# Designing a minibinder against a Tox-REase-7 domain protein

The target is a Tox-REase-7 domain-containing protein from Tsukamurella spumae, and the sequence shown may be just one domain of it. The site spans two helices, the loop following one of them, and a neighbouring stretch where a loop meets a strand.

Target sequence: MWLAASDLNPVMHSRSGRAGKTLAQIQRNNAAGLEGANWLARNQYPGAIVDKAKFEIPGLGGRRVDILTQNLTAIEVKTGETAYASVRDQVAKDAILNQGAVQGVRSVEWVFMKSVFTGKGGPDQALINALNAAGIPWKVI

The binder has 68 residues, with two helices joined by a long loop.

Starting design: RPTDLSPEEHVAKALRVAIAIAEHEREHADDPDLPEVLPGLPAPRTDEDLVRFAFGFLDLSVRAYRAQ

Structure prediction before any mutation:
Amino acid sequence: MWLAASDLNPVMHSRSGRAGKTLAQIQRNNAAGLEGANWLARNQYPGAIVDKAKFEIPGLGGRRVDILTQNLTAIEVKTGETAYASVRDQVAKDAILNQGAVQGVRSVEWVFMKSVFTGKGGPDQALINALNAAGIPWKVI
Amino acid sequence: RPTDLSPEEHVAKALRVAIAIAEHEREHADDPDLPEVLPGLPAPRTDEDLVRFAFGFLDLSVRAYRAQ
Repeated sequence: MWLAASDLNPVMHSRSGRAGKTLAQIQRNNAAGLEGANWLARNQYPGAIVDKAKFEIPGLGGRRVDILTQNLTAIEVKTGETAYASVRDQVAKDAILNQGAVQGVRSVEWVFMKSVFTGKGGPDQALINALNAAGIPWKVI
Repeated sequence: RPTDLSPEEHVAKALRVAIAIAEHEREHADDPDLPEVLPGLPAPRTDEDLVRFAFGFLDLSVRAYRAQ
């Protein structure tokens, strides 16, 4: 049980003496992600809805966005290093949201935050290419 | 703003995005265990697959637009 997530991430097991992420590290990273999204909303997007705005994309299902601004920009917040393979379905859904095709969302943006635990963060090149292809602006902070 | 686009401009934009996503998926579709991004549409391998994938994605975009 304790290694379910780390068993699914070969990077977490291949690092010597610093074997990949433990369950506790995964839990801390998730908490840092929520704290990061809350911080970003409080400090840069007054009046934004955090963690509660949900949209239905016909044929693909629902999408809960991390931040929905007053200007109806849905912002996805990722903490730590992010690989395209892990978020492909989110990119596809957000590509449709970013077209303004779904009521309540006009556009999408992705924000990558460095992890306070690892000091690392940002998209891999495949994710960069996919976000650019979808026309989704992104930044690392 | 997306609401400022004509229906023709919306379709053109959705098609460009759909093609770009399909091409990106073909470049990264070497792992047979990756879950499907679009339900019922396998990752594109051939040019025919890419066209099928792109029109599937476009259909989803159009369906979402019409449901507004």

All structures and outcomes here come from computation, and none has been checked by experiment. Each variant is made from the best design so far and compared with it.

## The binder's helices and loops

What does A64R do to the binder's second helix, where Ala64 rests against the target's Ala101?

Prediction: Computed binding goes down, and the variant has no reliable placement on the target. A long, charged arginine probably fits poorly where a methyl group sat. Ala64 stays.

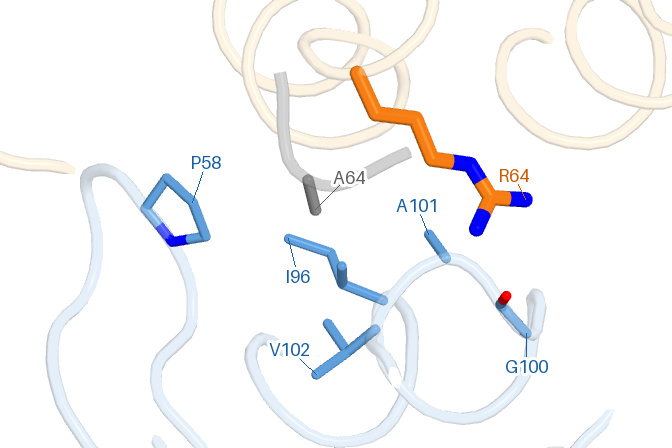
A64R, overlaid on the earlier design's pose near the target's Pro58, Ile96 and Ala101, with the old side chain gray, the new one orange and target residues blue. Each close-up shows one of several predicted models, with close polar atoms joined by dashes; some don't hold up in repeat predictions, and the text doesn't count them.

How do A20I and L60I fare together, given that the binder's Ala20 meets the target's Ala133, and the binder's Leu60 meets the target's Gly59 and Leu60?

Prediction: The pair is predicted to be damaging and is dropped. No convincing complex emerges. Isoleucine branches close to the backbone and could crowd either spot, but the two effects cannot be separated.

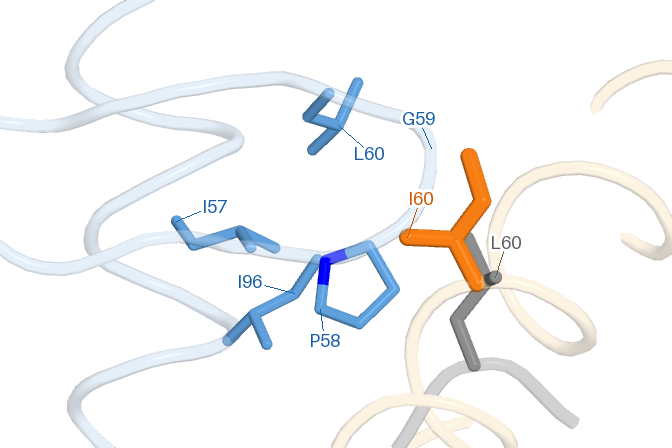
L60I beside the target's Pro58, Gly59, Leu60 and Ile96.

What about R1K with L34H? The binder's Arg1 has no lasting contact, while its Leu34 lies against the target's Ala85 and Arg88.

Prediction: This variant is predicted to bind more weakly, so neither swap is kept. Its position on the target is uncertain. Losing leucine's nonpolar surface is a plausible cause, though L34H is not tested alone.

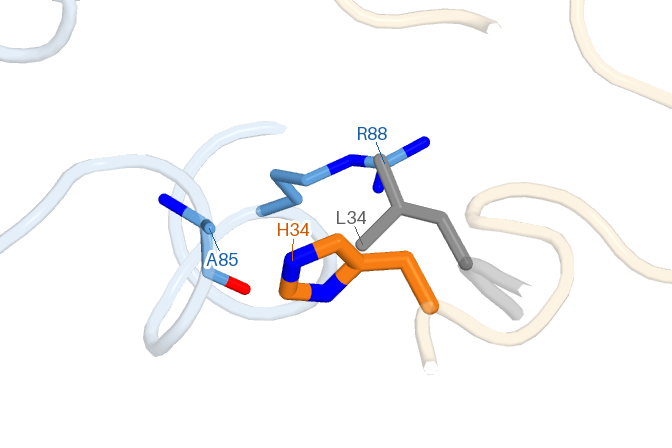
L34H next to the target's Ala85 and Arg88.

What follows from P2D, which puts an acid where the binder's Pro2 leans on the target's Arg106?

Prediction: The swap is predicted to be tolerated but brings no gain, and Pro2 remains. Aspartate only grazes the target's Gly100 and Arg106. The opposite charges form no salt bridge, perhaps because the chain end is mobile.

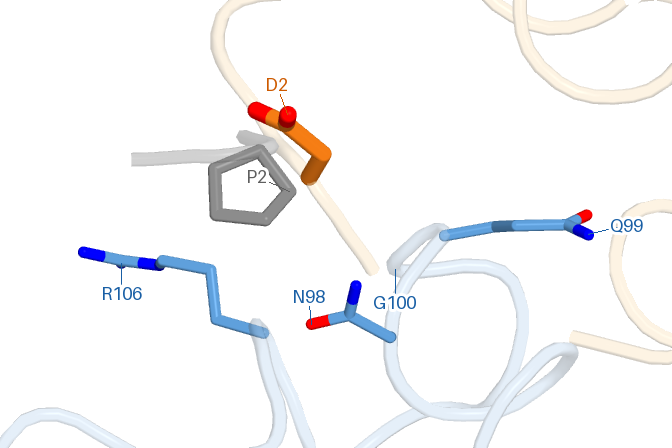
P2D near the target's Gln99, Gly100 and Arg106.

## The histidines of the first helix

The binder's His24 touches the target's Tyr84, Ala126, Asn129 and Ala130, and hydrogen-bonds to the backbone of Ala126. What is the effect of H24L?

Prediction: Computed binding goes up, and H24L is carried forward. Leucine keeps contact with Asn129 and Ala130 but gives up the hydrogen bond, and the binder's His28 loses its contact with Ala126. Leucine favors helices and is easier to bury than histidine, which may outweigh those losses on this alanine-rich surface.

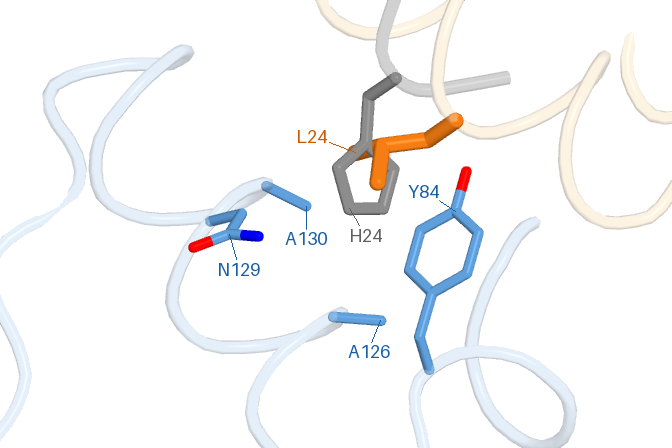
H24L among the target's Tyr84, Ala126, Asn129 and Ala130.

How does the design respond to H10F, where the binder's His10 just brushes the target's Gln99?

Prediction: It is predicted to bind far more tightly and becomes the best design so far. Phenylalanine settles against the target's Gln99 and Ala101, while the binder's Pro2 gains contact with the target's Val102, Gln103 and Val105. The larger, nonpolar ring seems to fill a gap and may help seat the binder's N-terminus along this loop.

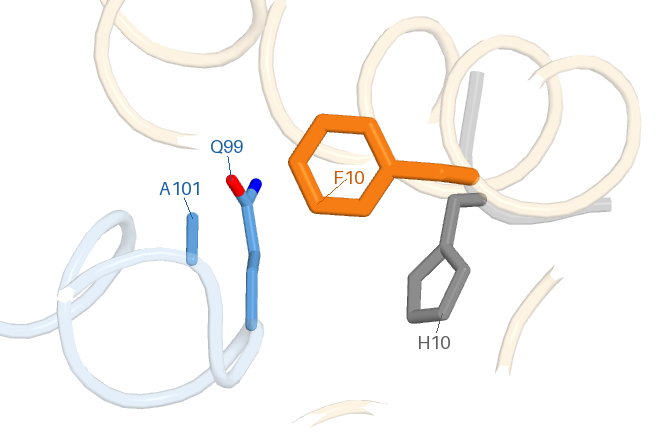
H10F beside the target's Gln99 and Ala101.

## The N-terminus and the helix faces

The binder's Arg1 now skims the target's Gly100 and Gln103. What comes of R1M?

Prediction: Computed binding is essentially unchanged, and Arg1 is retained. Methionine finds no stable partner. The binder's Pro2 loses the target's Val102, Gln103 and Val105, while the binder's Leu60 reaches the target's Ile96. The first side chain appears to contribute little.

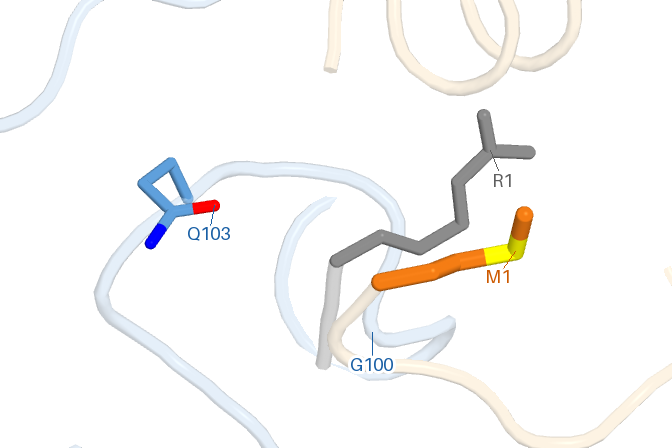
R1M near the target's Gly100 and Gln103.

What happens with L60R, where the binder's leucine sits on the target's Gly59 and Leu60?

Prediction: Arginine is predicted to be tolerated, with no advantage, so it is not adopted. It keeps both contacts and hydrogen-bonds to the backbone of Gly59, and the binder's Arg63 meets the target's Pro58. Arginine's hydrocarbon stem can probably stand in for leucine.

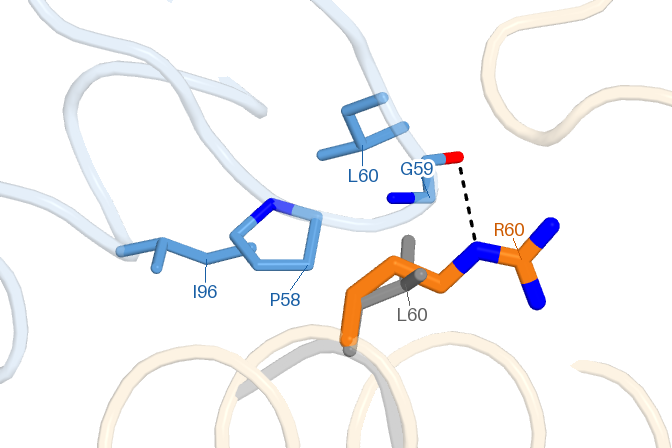
L60R beside the target's Pro58, Gly59, Leu60 and Ile96.

How does F57Y combine with A64L? The binder's Phe57 lies on the target's Ala92 and Ile96, and its Ala64 on the target's Ala101.

Prediction: Computed binding falls sharply, and both swaps are discarded. Tyrosine keeps the ring's contacts and hydrogen-bonds to the backbone of Ala92, while leucine touches the target's Pro58 and Ala101. However, the binder's Leu60 loses the target's Gly59, and its Gln68 loses the target's Val102. Extra bulk at position 64 may shift the helix, which would fit A64R, but burying tyrosine's hydroxyl could also be costly.

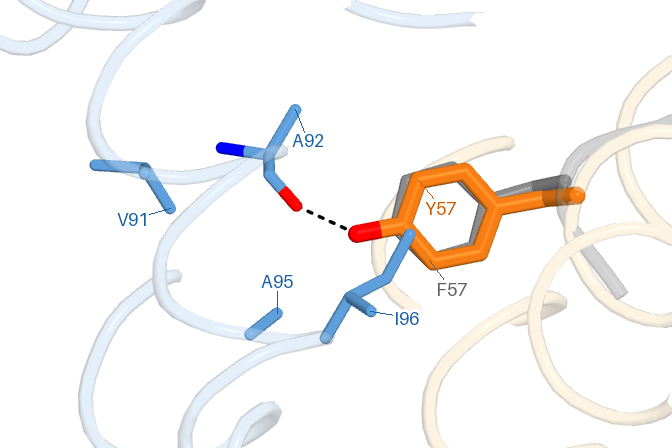
F57Y against the target's Val91, Ala92, Ala95 and Ile96.

What do I21L and L60Y do together? The binder's Ile21 scarcely reaches the target's Val91, and its Leu60 still covers the target's Gly59 and Leu60.

Prediction: The pair is predicted to be advantageous, and both swaps join the best design so far. Leu21 lightly touches the target's Ala95, Ala130 and Ala133, and Tyr60 keeps the old leucine's partners. In the binder's connecting loop, Leu38 and Pro39 now meet the target's Leu60, and Leu38 also meets the target's Ala92. The new side chains may help the loop close onto the target, though neither can be credited alone.

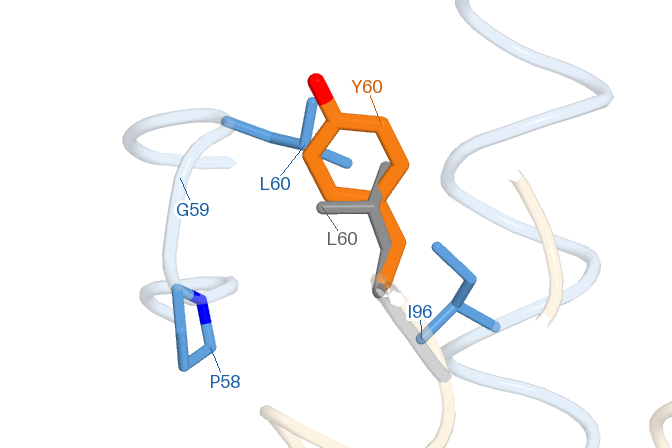
L60Y beside the target's Pro58, Gly59, Leu60 and Ile96.

## Along the target's loops

The binder's Ala14 makes only faint contact with the target's Gln99. What does A14N change?

Prediction: The variant is predicted to bind much more weakly, so alanine stays. Asparagine presses against Gln99, which gains contacts with the binder's Thr3 and Lys13 but loses its hydrogen bond to the binder's Ser61. The binder's Pro2 also loses the target's Val105 and Arg106. The larger, polar side chain probably disturbs a close fit, and asparagine is less suited to a helix.

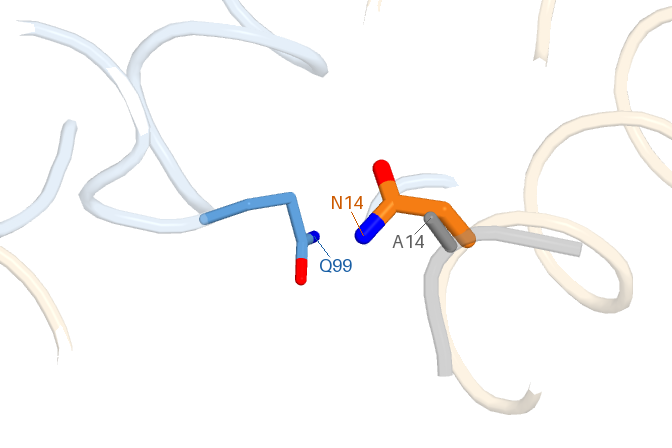
A14N next to the target's Gln99.

What is the result of reversing a charge with R63E, where the binder's Arg63 rests on the target's Pro58?

Prediction: Computed binding holds steady, and the swap is left out. Glutamate makes only glancing contact with Pro58, suggesting that neither the charge nor this contact matters much.

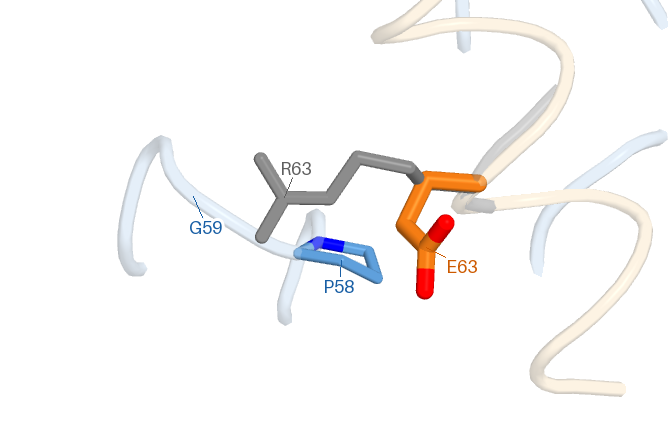
R63E near the target's Pro58 and Gly59.

The binder's Gln68 lies along the target's Ala101, Val102 and Gln103, and hydrogen-bonds to the backbone of Gln103. How does Q68L compare?

Prediction: Leucine is predicted to be tolerated without improving matters, so Gln68 stays. It touches the same residues without the hydrogen bond, and the binder's Pro2 loses the target's Val105. An exposed bond at the chain end is probably worth little, since water competes for it.

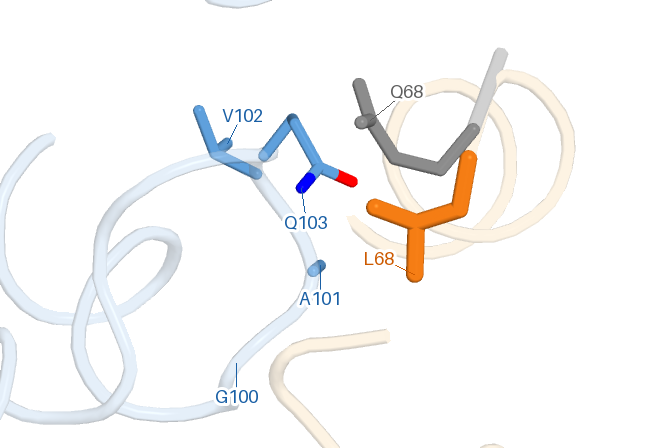
Q68L along the target's Gly100, Ala101, Val102 and Gln103.

## Facing the target's Tyr84 to Ala92

What does L38F do in the binder's connecting loop, where Leu38 sits against the target's Leu60 and Ala92?

Prediction: This swap is predicted to be severely damaging and is rejected. Phenylalanine keeps both partners, but the binder's Phe57 trades the target's Ala92 for Ala95 and Gln99, and the binder's Val17 loses the target's Ala134. The ring appears too bulky here, pushing its neighbours out of place.

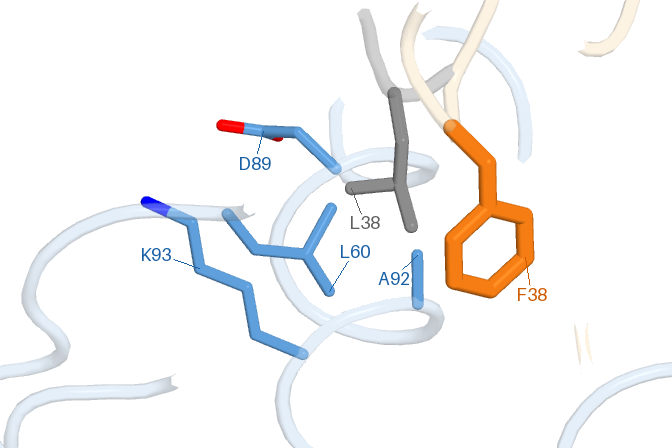
L38F among the target's Leu60, Asp89, Ala92 and Lys93.

What about F10S with L34Y? The binder's Phe10 covers the target's Gln99 and Ala101, and its Leu34 lies on the target's Arg88.

Prediction: Computed binding goes down steeply, and neither swap survives. Tyrosine stays against Arg88 and hydrogen-bonds to it, but serine makes no lasting contact, and the binder's Pro2 loses the target's Gly100, Gln103 and Val105. Given the H10F result, removing the ring is the likelier cause, though L34Y may contribute.

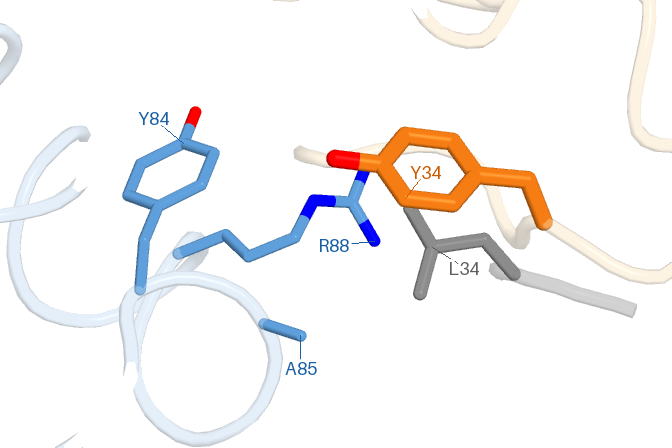
L34Y beside the target's Tyr84, Ala85 and Arg88.

The binder's His28 now rests against the target's Tyr84. What effect does H28T have?

Prediction: Computed binding hardly moves, and His28 is kept. Threonine only brushes the target's Tyr84 and Ala126. The binder's Glu25 gains packing against Tyr84, perhaps compensating, while its Val17 loses the target's Ala134.

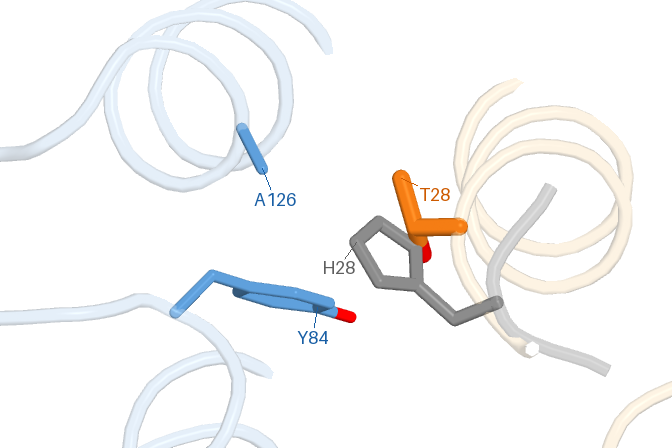
H28T near the target's Tyr84 and Ala126.

And H28V, which offers the target's Tyr84 a nonpolar side chain in place of that histidine?

Prediction: The variant is predicted to bind about as tightly as the best design so far, and it is not taken up. Valine does sit against Tyr84, with the same changes at the binder's Glu25 and Val17. Histidine, threonine and valine all serve similarly, suggesting an undemanding position.

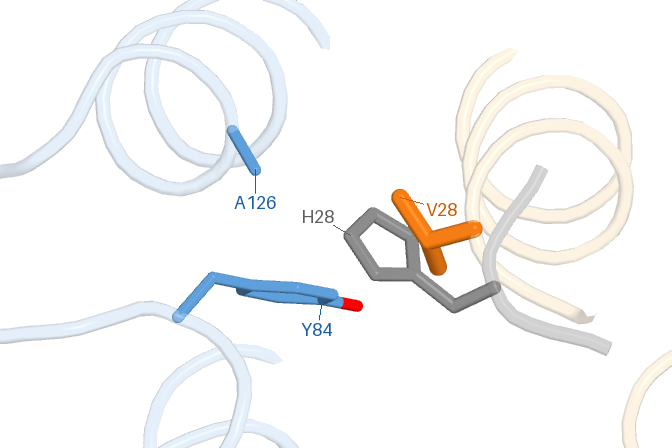
H28V near the target's Tyr84 and Ala126.

## What the target wants from a binder

The best design overall carries H10F, I21L, H24L and L60Y. It has a confidently modelled interface and is predicted to bind far more tightly than the starting design.

Final design: RPTDLSPEEFVAKALRVAIALAELEREHADDPDLPEVLPGLPAPRTDEDLVRFAFGFLDYSVRAYRAQ

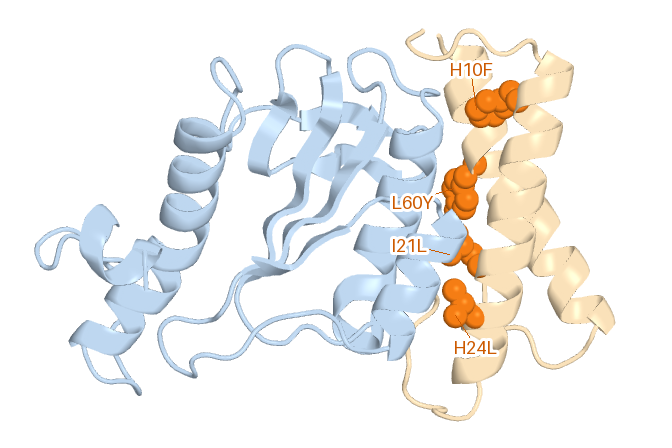
The whole final complex, with the target pale blue, the binder pale orange and the side chains that differ from the start as orange spheres.

The predictions favor nonpolar side chains sized to their surroundings. The clearest cases are phenylalanine at binder position 10, against the target's Gln99 and Ala101, and leucine at 24, against the target's Asn129 and Ala130. Leucine at 21 and tyrosine at 60 are favored as a pair. The binder's Leu38 and Phe57 cover the target's Leu60, Ala92 and Ile96 between them.

The modelled interface also keeps polar links that are never swapped directly. The binder's Glu25 hydrogen-bonds to the target's Tyr84 and forms a salt bridge with its Arg88, and the binder's Ser61 hydrogen-bonds to the target's Gln99. Binder positions 1, 2, 28, 63 and 68 accept the single swaps tried there with little predicted change.

The predictions favor keeping alanine at binder positions 14 and 64 and avoiding phenylalanine at 38. Replacing the binder's Ala20, Leu34 or Phe57 also looks risky, although that evidence comes only from paired swaps. An extra hydrogen bond is not enough to raise computed binding here, and a close, uncrowded fit appears to matter more.